How does a small protein grip a greasy patch ringed by charges? That is the problem posed by this site on an MmcQ/YjbR family DNA-binding protein from Rhodobacterales, where hydrophobic side chains lie among acids and arginines. All structures and binding effects here come from computation rather than measurement.

Target: MTETSDLPMTEDALCAFCDALPGATRSQPFGPGIEVWKIGGKIFALMAPGSGRISVKCADPEFAAMLIETGRAQKAPYLPRGGWISVGFGAQDTDEMAHRLRESHATVRASLPRRVREGLD

Starting 88-residue minibinder: MSEKLKKRFTRILKRFLKFLGKGKIVFFDELTANIVLKIFKEYNIKISEETLKIIRENLEKASKENPDRDFSAAFKLLKEVEEYSKQQ

Here is the predicted structure of the unmutated complex.
């Protein structure tokens, strides 16, 4: 079935999307109730099931802060420093959520040591 | 709107455009470009013609050096910012 860009991403579809990103692993390092996705040992997404929100990393921490200050995103829980934003899924646009997840995955992958990054290919 | 906030956002957005022009933003699409443009307009942020010319030259170079990457959203944002920055 072909999904349209107007359909909101369900929690199950979001989890499947994150699971399918190259090199992604899923675990619960903060205990049950918090899903964490990593690449090369670093977090690229975090979600509390049922919350309707997922935390993702922006390429630029100051840009992330600006998104929060303008009300376009929320401050990410559990993630102590800049670059992380919390965004709603299941709202308007599956393509926007896919973009944010791919951006976070790519940003975190690019931050990995070259040896680690090459081992993921 | 505070002049302090506008000055800070101008600095952030100018740096963002410079990174974009150098090809340093590895994943950039029209959705992000539209958000950035809205912030330029909401805060009435304008970038000098001289700065935009340098950013465009760098973006053209980055596009030639990286033929496997799609720079269409970056060029679209730059055009929109150039047009907005010329308005009163």
């Amino acid at each position: 079935m072909t999904e349209t860009s107007d359909l909101p991403m369900t929690e199950d579809a979001l989890c499947a999307f994150c699971d399918a990103l190259p090199g992604a692993t899923r675990s619960q390092p903060f205990g049950p109730g918090i899903e964490v996705w990593k690449i090369g040992g670093k977090i690229f997404a975090l979600m509390a099931p049922g919350s309707g929100r997922i935390s993702v990393k922006c390429a630029d921490p100051e840009f992330a802060a600006m998104l929060i200050e303008t009300g376009r995103a929320q401050k990410a829980p559990y993630l102590p420093r800049g670059g992380w934003i919390s965004v709603g899924f299941g709202a308007q646009d599956t393509d926007e959520m896919a973009h944010r997840l791919r951006e976070s995955h790519a940003t975190v992958r690019a931050s990995l040591p070259r040896r680690v990054r090459e081992g993921l290919d | 709107m505070s002049e302090k906030l506008k000055k800070r956002f101008t600095r952030i957005l100018k740096r963002f455009l410079k990174f974009l022009g150098k090809g340093k933003i590895v994943f950039f699409d029209e959705l992000t470009a539209n958000i950035v443009l809205k912030i330029f307009k909401e805060y009435n942020i304008k970038i000098s013609e001289e700065t935009l010319k340098i950013i465009r030259e760098n973006l053209e170079k980055a596009s030639k050096e990286n033929p496997d990457r799609d720079f269409s959203a970056a060029f679209k944002l730059l055009k929109e910012v150039e047009e907005y920055s010329k308005q009163q």

The binder's first helix lays Phe9, Ile12, Leu13 and Phe16 across target Thr70, Met66 and Phe63, while its second adds Val36 and Ile39. Each mutant is made from the current lead, initially this design, and all substitutions are in the binder.

Would ordering arginine in place of Ile12, asparagine in place of Asp29 and glutamate in place of Val36 give me a better binder?

Result: No, a worse one is predicted, with no reliable pose. Ile12 and Val36 cover target Met66 and Phe63, and loop residue Asp29 hydrogen-bonds to target His99. Burying charges on the hydrophobic patch is the likeliest cost.

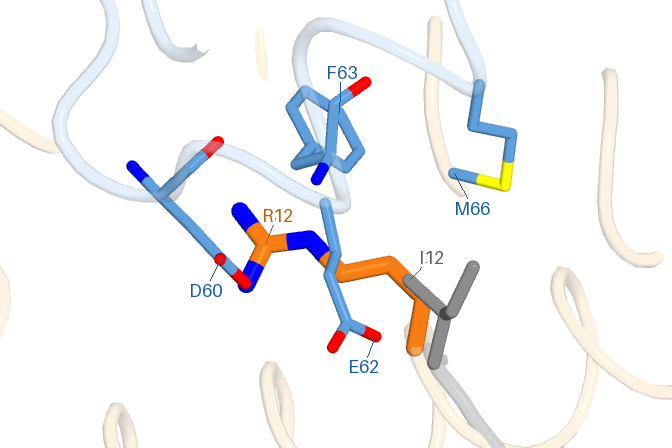
Arginine (orange) in place of Ile12 (gray), overlaid on the earlier pose, with target Phe63 and Met66 (blue). Throughout, dashed lines are the polar contacts of just the one model drawn; the discussion ignores those that don't recur across predictions.

Is the interaction likely to be reinforced by phenylalanine in place of Leu5, leucine in place of Arg15 and isoleucine in place of Val26?

Result: No, the prediction is that it is undermined, and the pose becomes uncertain. Leu5 and Val26 make no lasting target contact, so suspicion falls on losing Arg15's salt bridge to target Glu62.

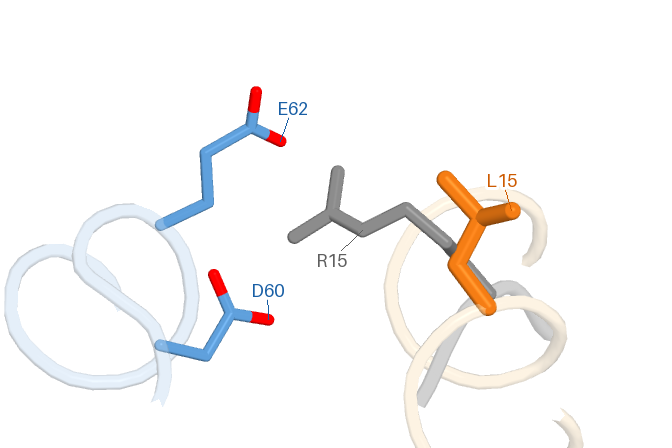
Leucine in place of Arg15, overlaid on the earlier pose, with target Asp60 and Glu62.

Would a mutant with arginine in place of Ile12 and tyrosine in place of Leu13 outcompete the current lead?

Result: No, it is expected to lose, and it finds no clear placement. Both original side chains rest on target Met66, whose thioether probably prefers aliphatic neighbours to a charge or a bulky phenol.

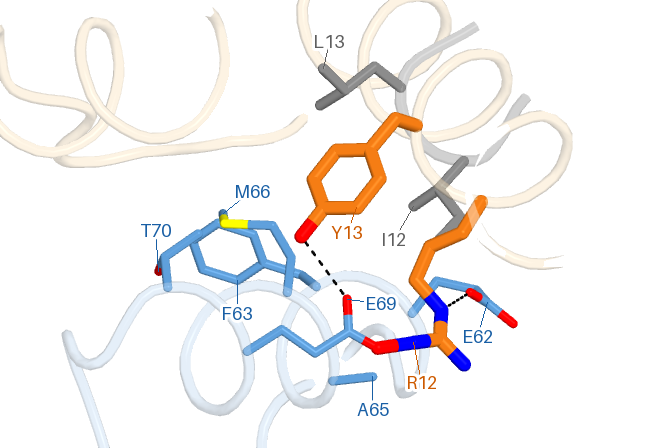
Arginine and tyrosine in place of Ile12 and Leu13, with target Met66 and Glu69.

Would arginine in place of Phe16, glutamine in place of Ile35 and leucine in place of Lys38 give me a better binder?

Result: No, a worse one is predicted, without a dependable pose. Phe16 meets target Phe63, whereas Ile35 and Lys38 on the second helix only graze the target. Losing the aromatic pairing plausibly matters most.

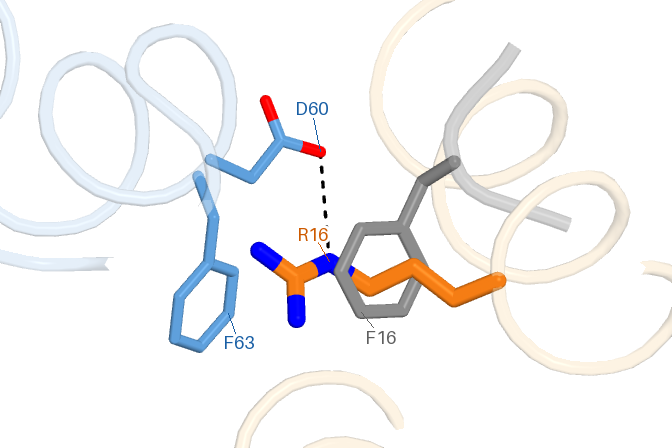
Arginine in place of Phe16, with target Asp60 and Phe63.

Are aspartate in place of Leu13 and tryptophan in place of Val26 likely to reinforce the interaction?

Result: No, they are expected to undermine it, and no convincing complex emerges. Aspartate would have to shed water to take over Leu13's contact with target Met66, a likely penalty, though the bulkier loop residue may contribute.

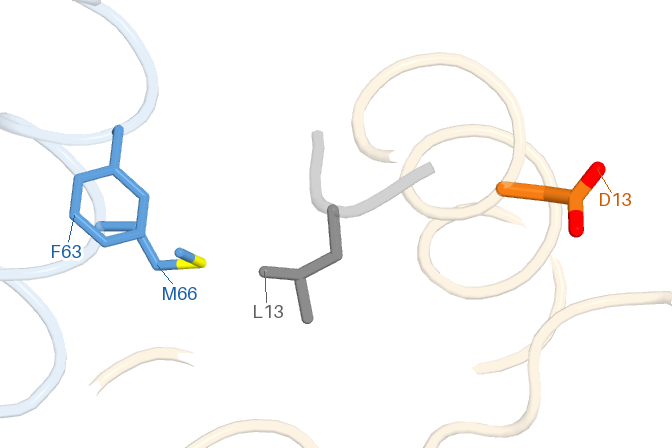
Aspartate in place of Leu13, overlaid on the earlier pose, with target Phe63 and Met66.

Would a mutant with alanine in place of Leu13 and glutamate in place of Asp29 outcompete the current lead?

Result: No, it is predicted to lose, and its placement is unresolved. Alanine may be too short to cover target Met66, and glutamate too long to preserve the hydrogen bond to target His99.

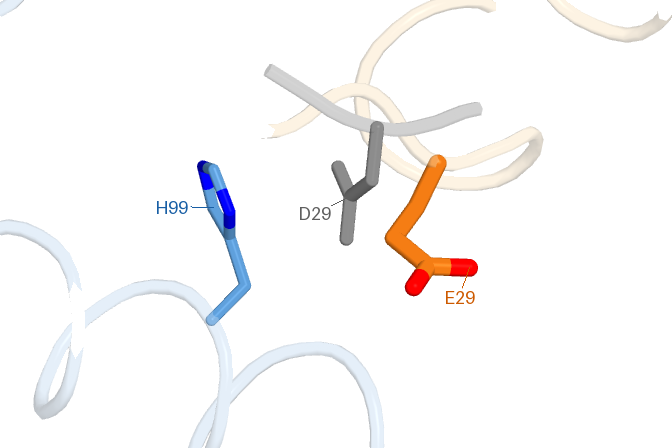
Glutamate in place of Asp29, with target His99.

Would ordering histidine in place of Arg15 and aspartate in place of Leu31 give me a better binder?

Result: No, it is computed to be worse, with no trustworthy pose. Mostly neutral histidine is a poor salt-bridge partner for target Glu62. Leu31, early in the second helix, leans on target Glu96, which could repel aspartate.

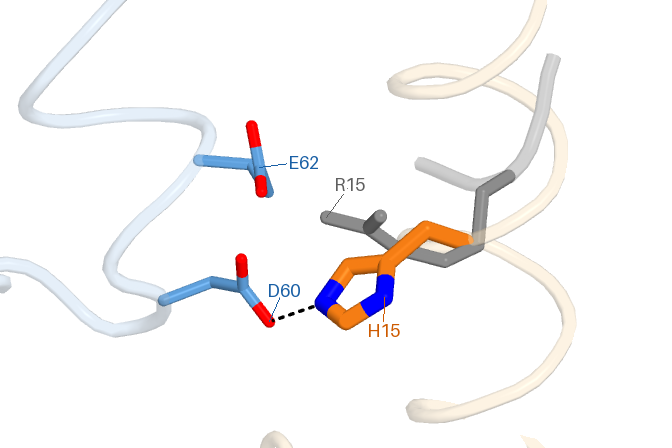
Histidine in place of Arg15, with target Asp60 and Glu62.

Is the interaction likely to be reinforced by asparagine in place of Arg15 and tryptophan in place of Ile35?

Result: No, modelled binding is undermined and the pose is doubtful. Asparagine cannot form the salt bridge to target Glu62, and tryptophan may crowd target Leu67, Arg72 and Arg100, which Ile35 merely brushes.

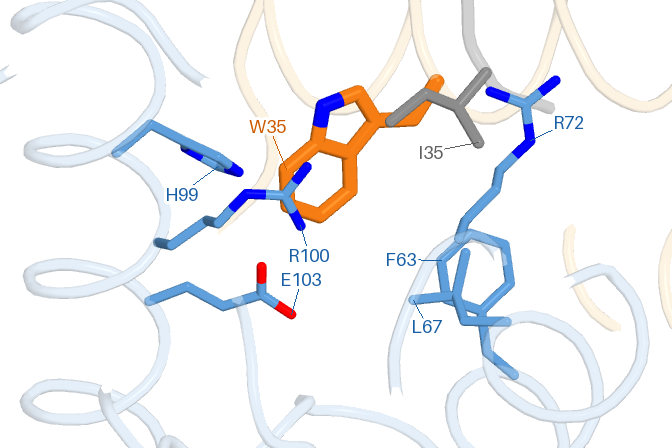
Tryptophan in place of Ile35, with target Leu67, Arg72 and Arg100.

Would a mutant with proline in place of Phe9, lysine in place of Arg15 and leucine in place of Phe16 outcompete the current lead?

Result: No, it is expected to lose, and it docks in no definite way. The original residues contact target Thr70, Glu62 and Phe63, respectively. Proline probably distorts the first helix, obscuring the effects of the two milder substitutions.

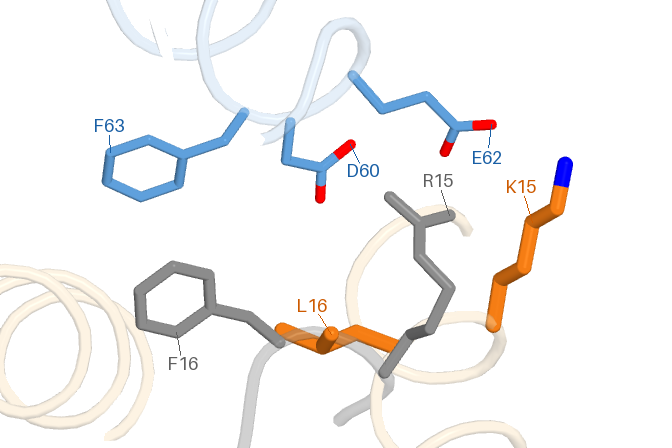
Lysine and leucine in place of Arg15 and Phe16, overlaid on the earlier pose, with target Glu62 and Phe63.

Would histidine in place of Phe19 and methionine in place of Ile25 give me a better binder?

Result: Yes, a far better one is predicted. Neither original residue holds a steady target contact. Now His19 on the first helix lies against target Asp60 and Glu62, and Met25 in the loop reaches the same aspartate. A polar ring plausibly suits this acidic edge, and flexible methionine may fit where branched isoleucine cannot. The pair shares the credit, and this mutant becomes the current lead.

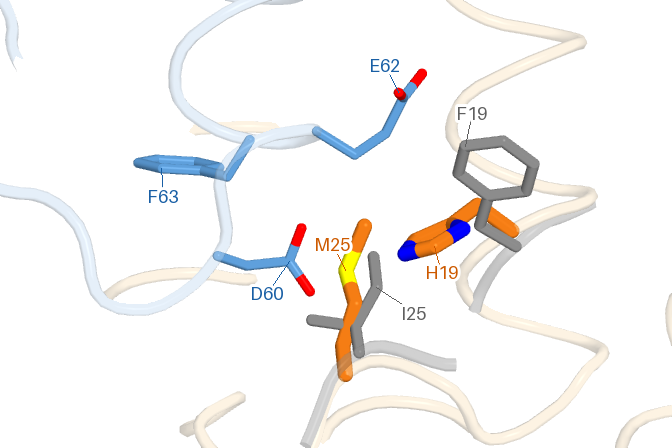
Histidine and methionine in place of Phe19 and Ile25, with the old binder overlaid on the new pose beside target Asp60, Glu62 and Phe63.

Are asparagine in place of Arg15 and serine in place of Leu31 likely to reinforce the interaction?

Result: No, they are predicted to undermine it. In the current lead, Arg15 bridges target Glu62 and Glu69, and asparagine holds neither. Serine keeps Leu31's present contact with target His99, so the lost charge is the likelier cause. Binder Phe16 also slips off target Met66.

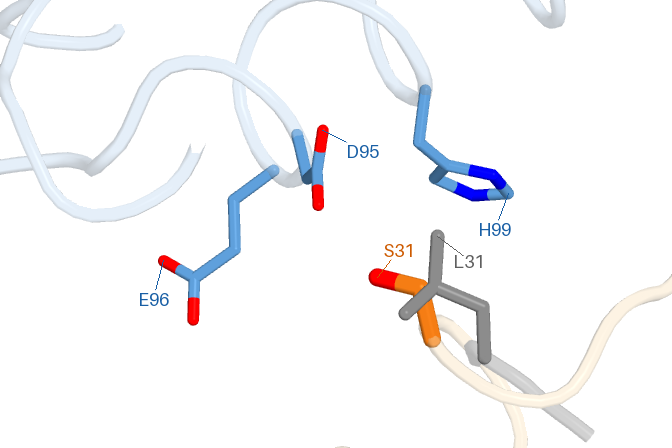
Serine in place of Leu31, with target Glu96 and His99.

Would a mutant with asparagine in place of Thr32 and glutamate in place of Lys38 outcompete the current lead?

Result: Yes, by a wide predicted margin. Thr32 on the second helix touches target Phe63 and hydrogen-bonds to target His99. Asparagine touches both and hydrogen-bonds to target Arg100 and Glu103, as suits an amide that can both accept and donate. Glu38 turns a glancing contact with target Arg72 into a salt bridge. Either could help, and both carry forward.

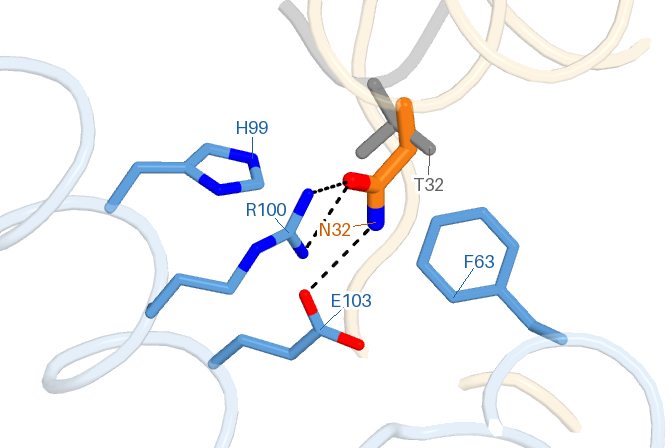
Asparagine in place of Thr32, with target Phe63, His99, Arg100 and Glu103.

Would ordering lysine in place of His19 and tyrosine in place of Val26 give me a better binder?

Result: No, a far worse one is expected. Lysine trades histidine's hydrogen bond to target Asp60 for a salt bridge and loses touch with target Glu62. In the loop, tyrosine gives up the contact Val26 now makes with target Ala110, and binder Asp29 no longer nestles against target His99. Together these losses seem to outweigh the new charge pair.

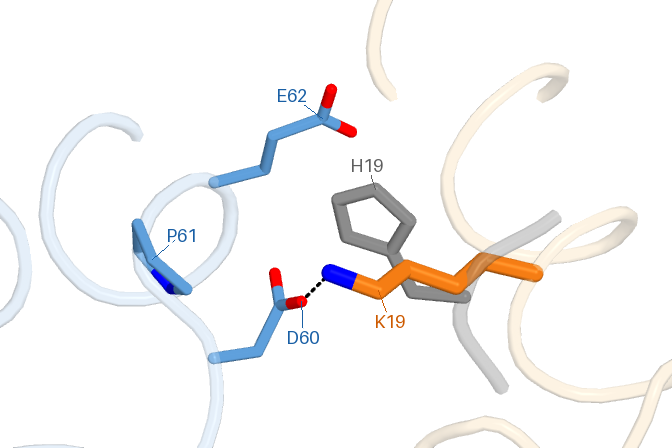
Lysine in place of His19, with target Asp60 and Glu62.

Is the interaction likely to be reinforced by serine in place of Phe27, proline in place of Leu31 and lysine in place of Glu38?

Result: Yes, modelled binding is reinforced, and all three carry forward. The contacts do not readily explain why. Serine abandons Phe27's packing against target His99, Arg102, Glu103 and Ala106, and lysine replaces the salt bridge to target Arg72 with a like charge. Proline keeps the contact with target His99 and may steady the start of the second helix. Elsewhere, amid other small shifts, binder Arg15 gains a salt bridge to target Glu69 and binder Met25 reaches target Phe63, which may compensate.

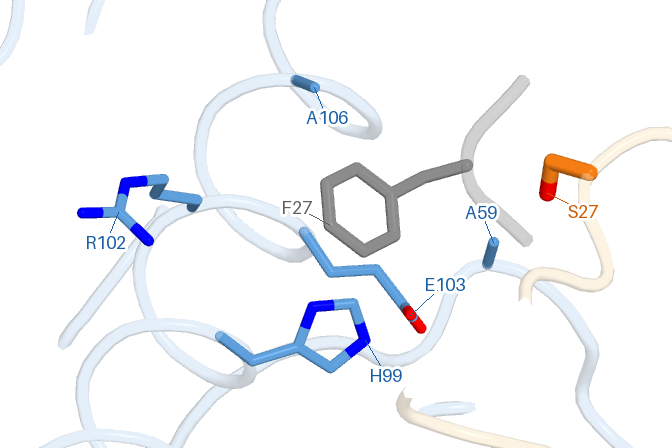
Serine in place of Phe27, with target Ala59, His99 and Glu103.

Would a mutant with asparagine in place of His19 and glutamate in place of Pro31 outcompete the current lead?

Result: Plausibly not; they are predicted to be evenly matched, so the current lead stays. Asparagine keeps contact with target Glu62 but not Asp60, a loss perhaps offset by a new backbone hydrogen bond between binder Val26 and that aspartate. Glutamate rests on target His99 as proline does.

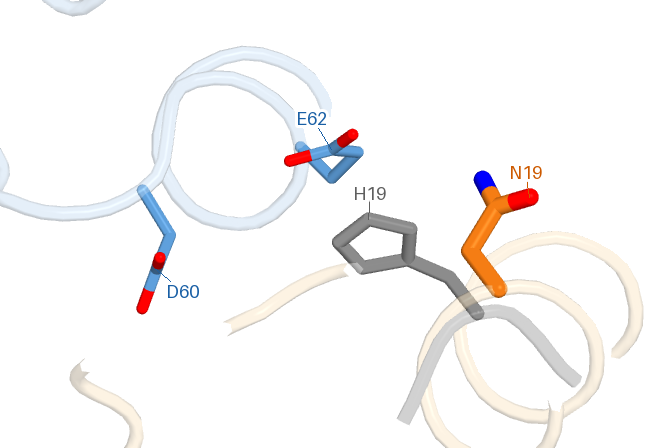
Asparagine in place of His19, with target Asp60 and Glu62.

Would tyrosine in place of Phe9 and phenylalanine in place of Pro31 give me a better binder?

Result: No, an equivalent one is predicted, and neither substitution is kept. Tyrosine retains the contact with target Thr70 and adds a hydrogen bond to its backbone. Phenylalanine extends from target His99 onto Asp95 and Glu96. These additions may simply replace equally good interactions with water.

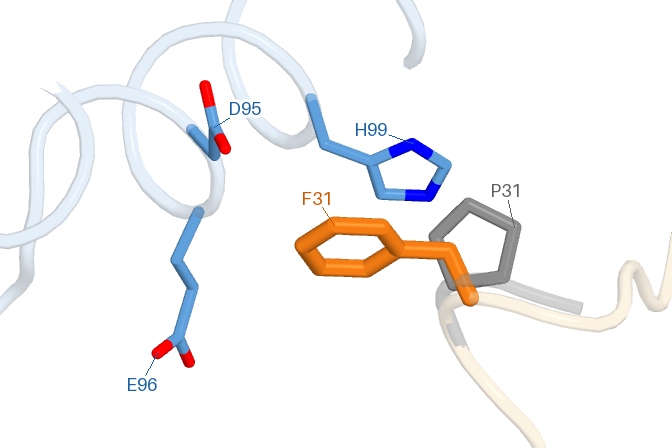
Phenylalanine in place of Pro31, with target Asp95, Glu96 and His99.

The best design overall differs from the start by His19, Met25, Ser27, Pro31 and Asn32. It is predicted to bind far better, with a confidently modelled interface.

Its sequence: MSEKLKKRFTRILKRFLKHLGKGKMVSFDEPNANIVLKIFKEYNIKISEETLKIIRENLEKASKENPDRDFSAAFKLLKEVEEYSKQQ

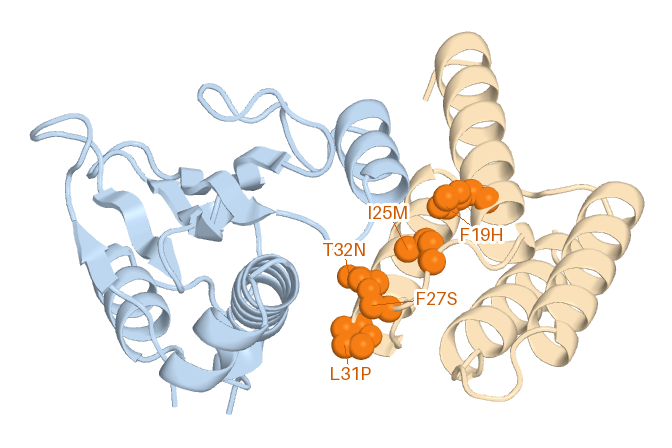
The final complex, with the target pale blue, the binder pale orange and side chains that differ from the start as orange spheres.

The predictions favor a hydrophobic core, with binder Phe9, Ile12, Leu13, Phe16, Met25, Phe28, Val36 and Ile39 covering target Phe63, Met66 and Thr70. Around it they favor matched polar groups: Arg15 facing target Glu69, Glu42 facing target Arg72, histidine or perhaps asparagine at position 19 by target Asp60 and Glu62, Asp29 bonding to target His99, and Asn32 bonding to target His99, Arg100 and Glu103. Binder position 31 accepts varied side chains, and a salt bridge from position 38 appears dispensable. No substitution is tested alone, but the predictions argue against removing Arg15, pairing lysine at 19 with tyrosine at 26, putting proline inside the first helix, or bringing charges or smaller side chains into the core.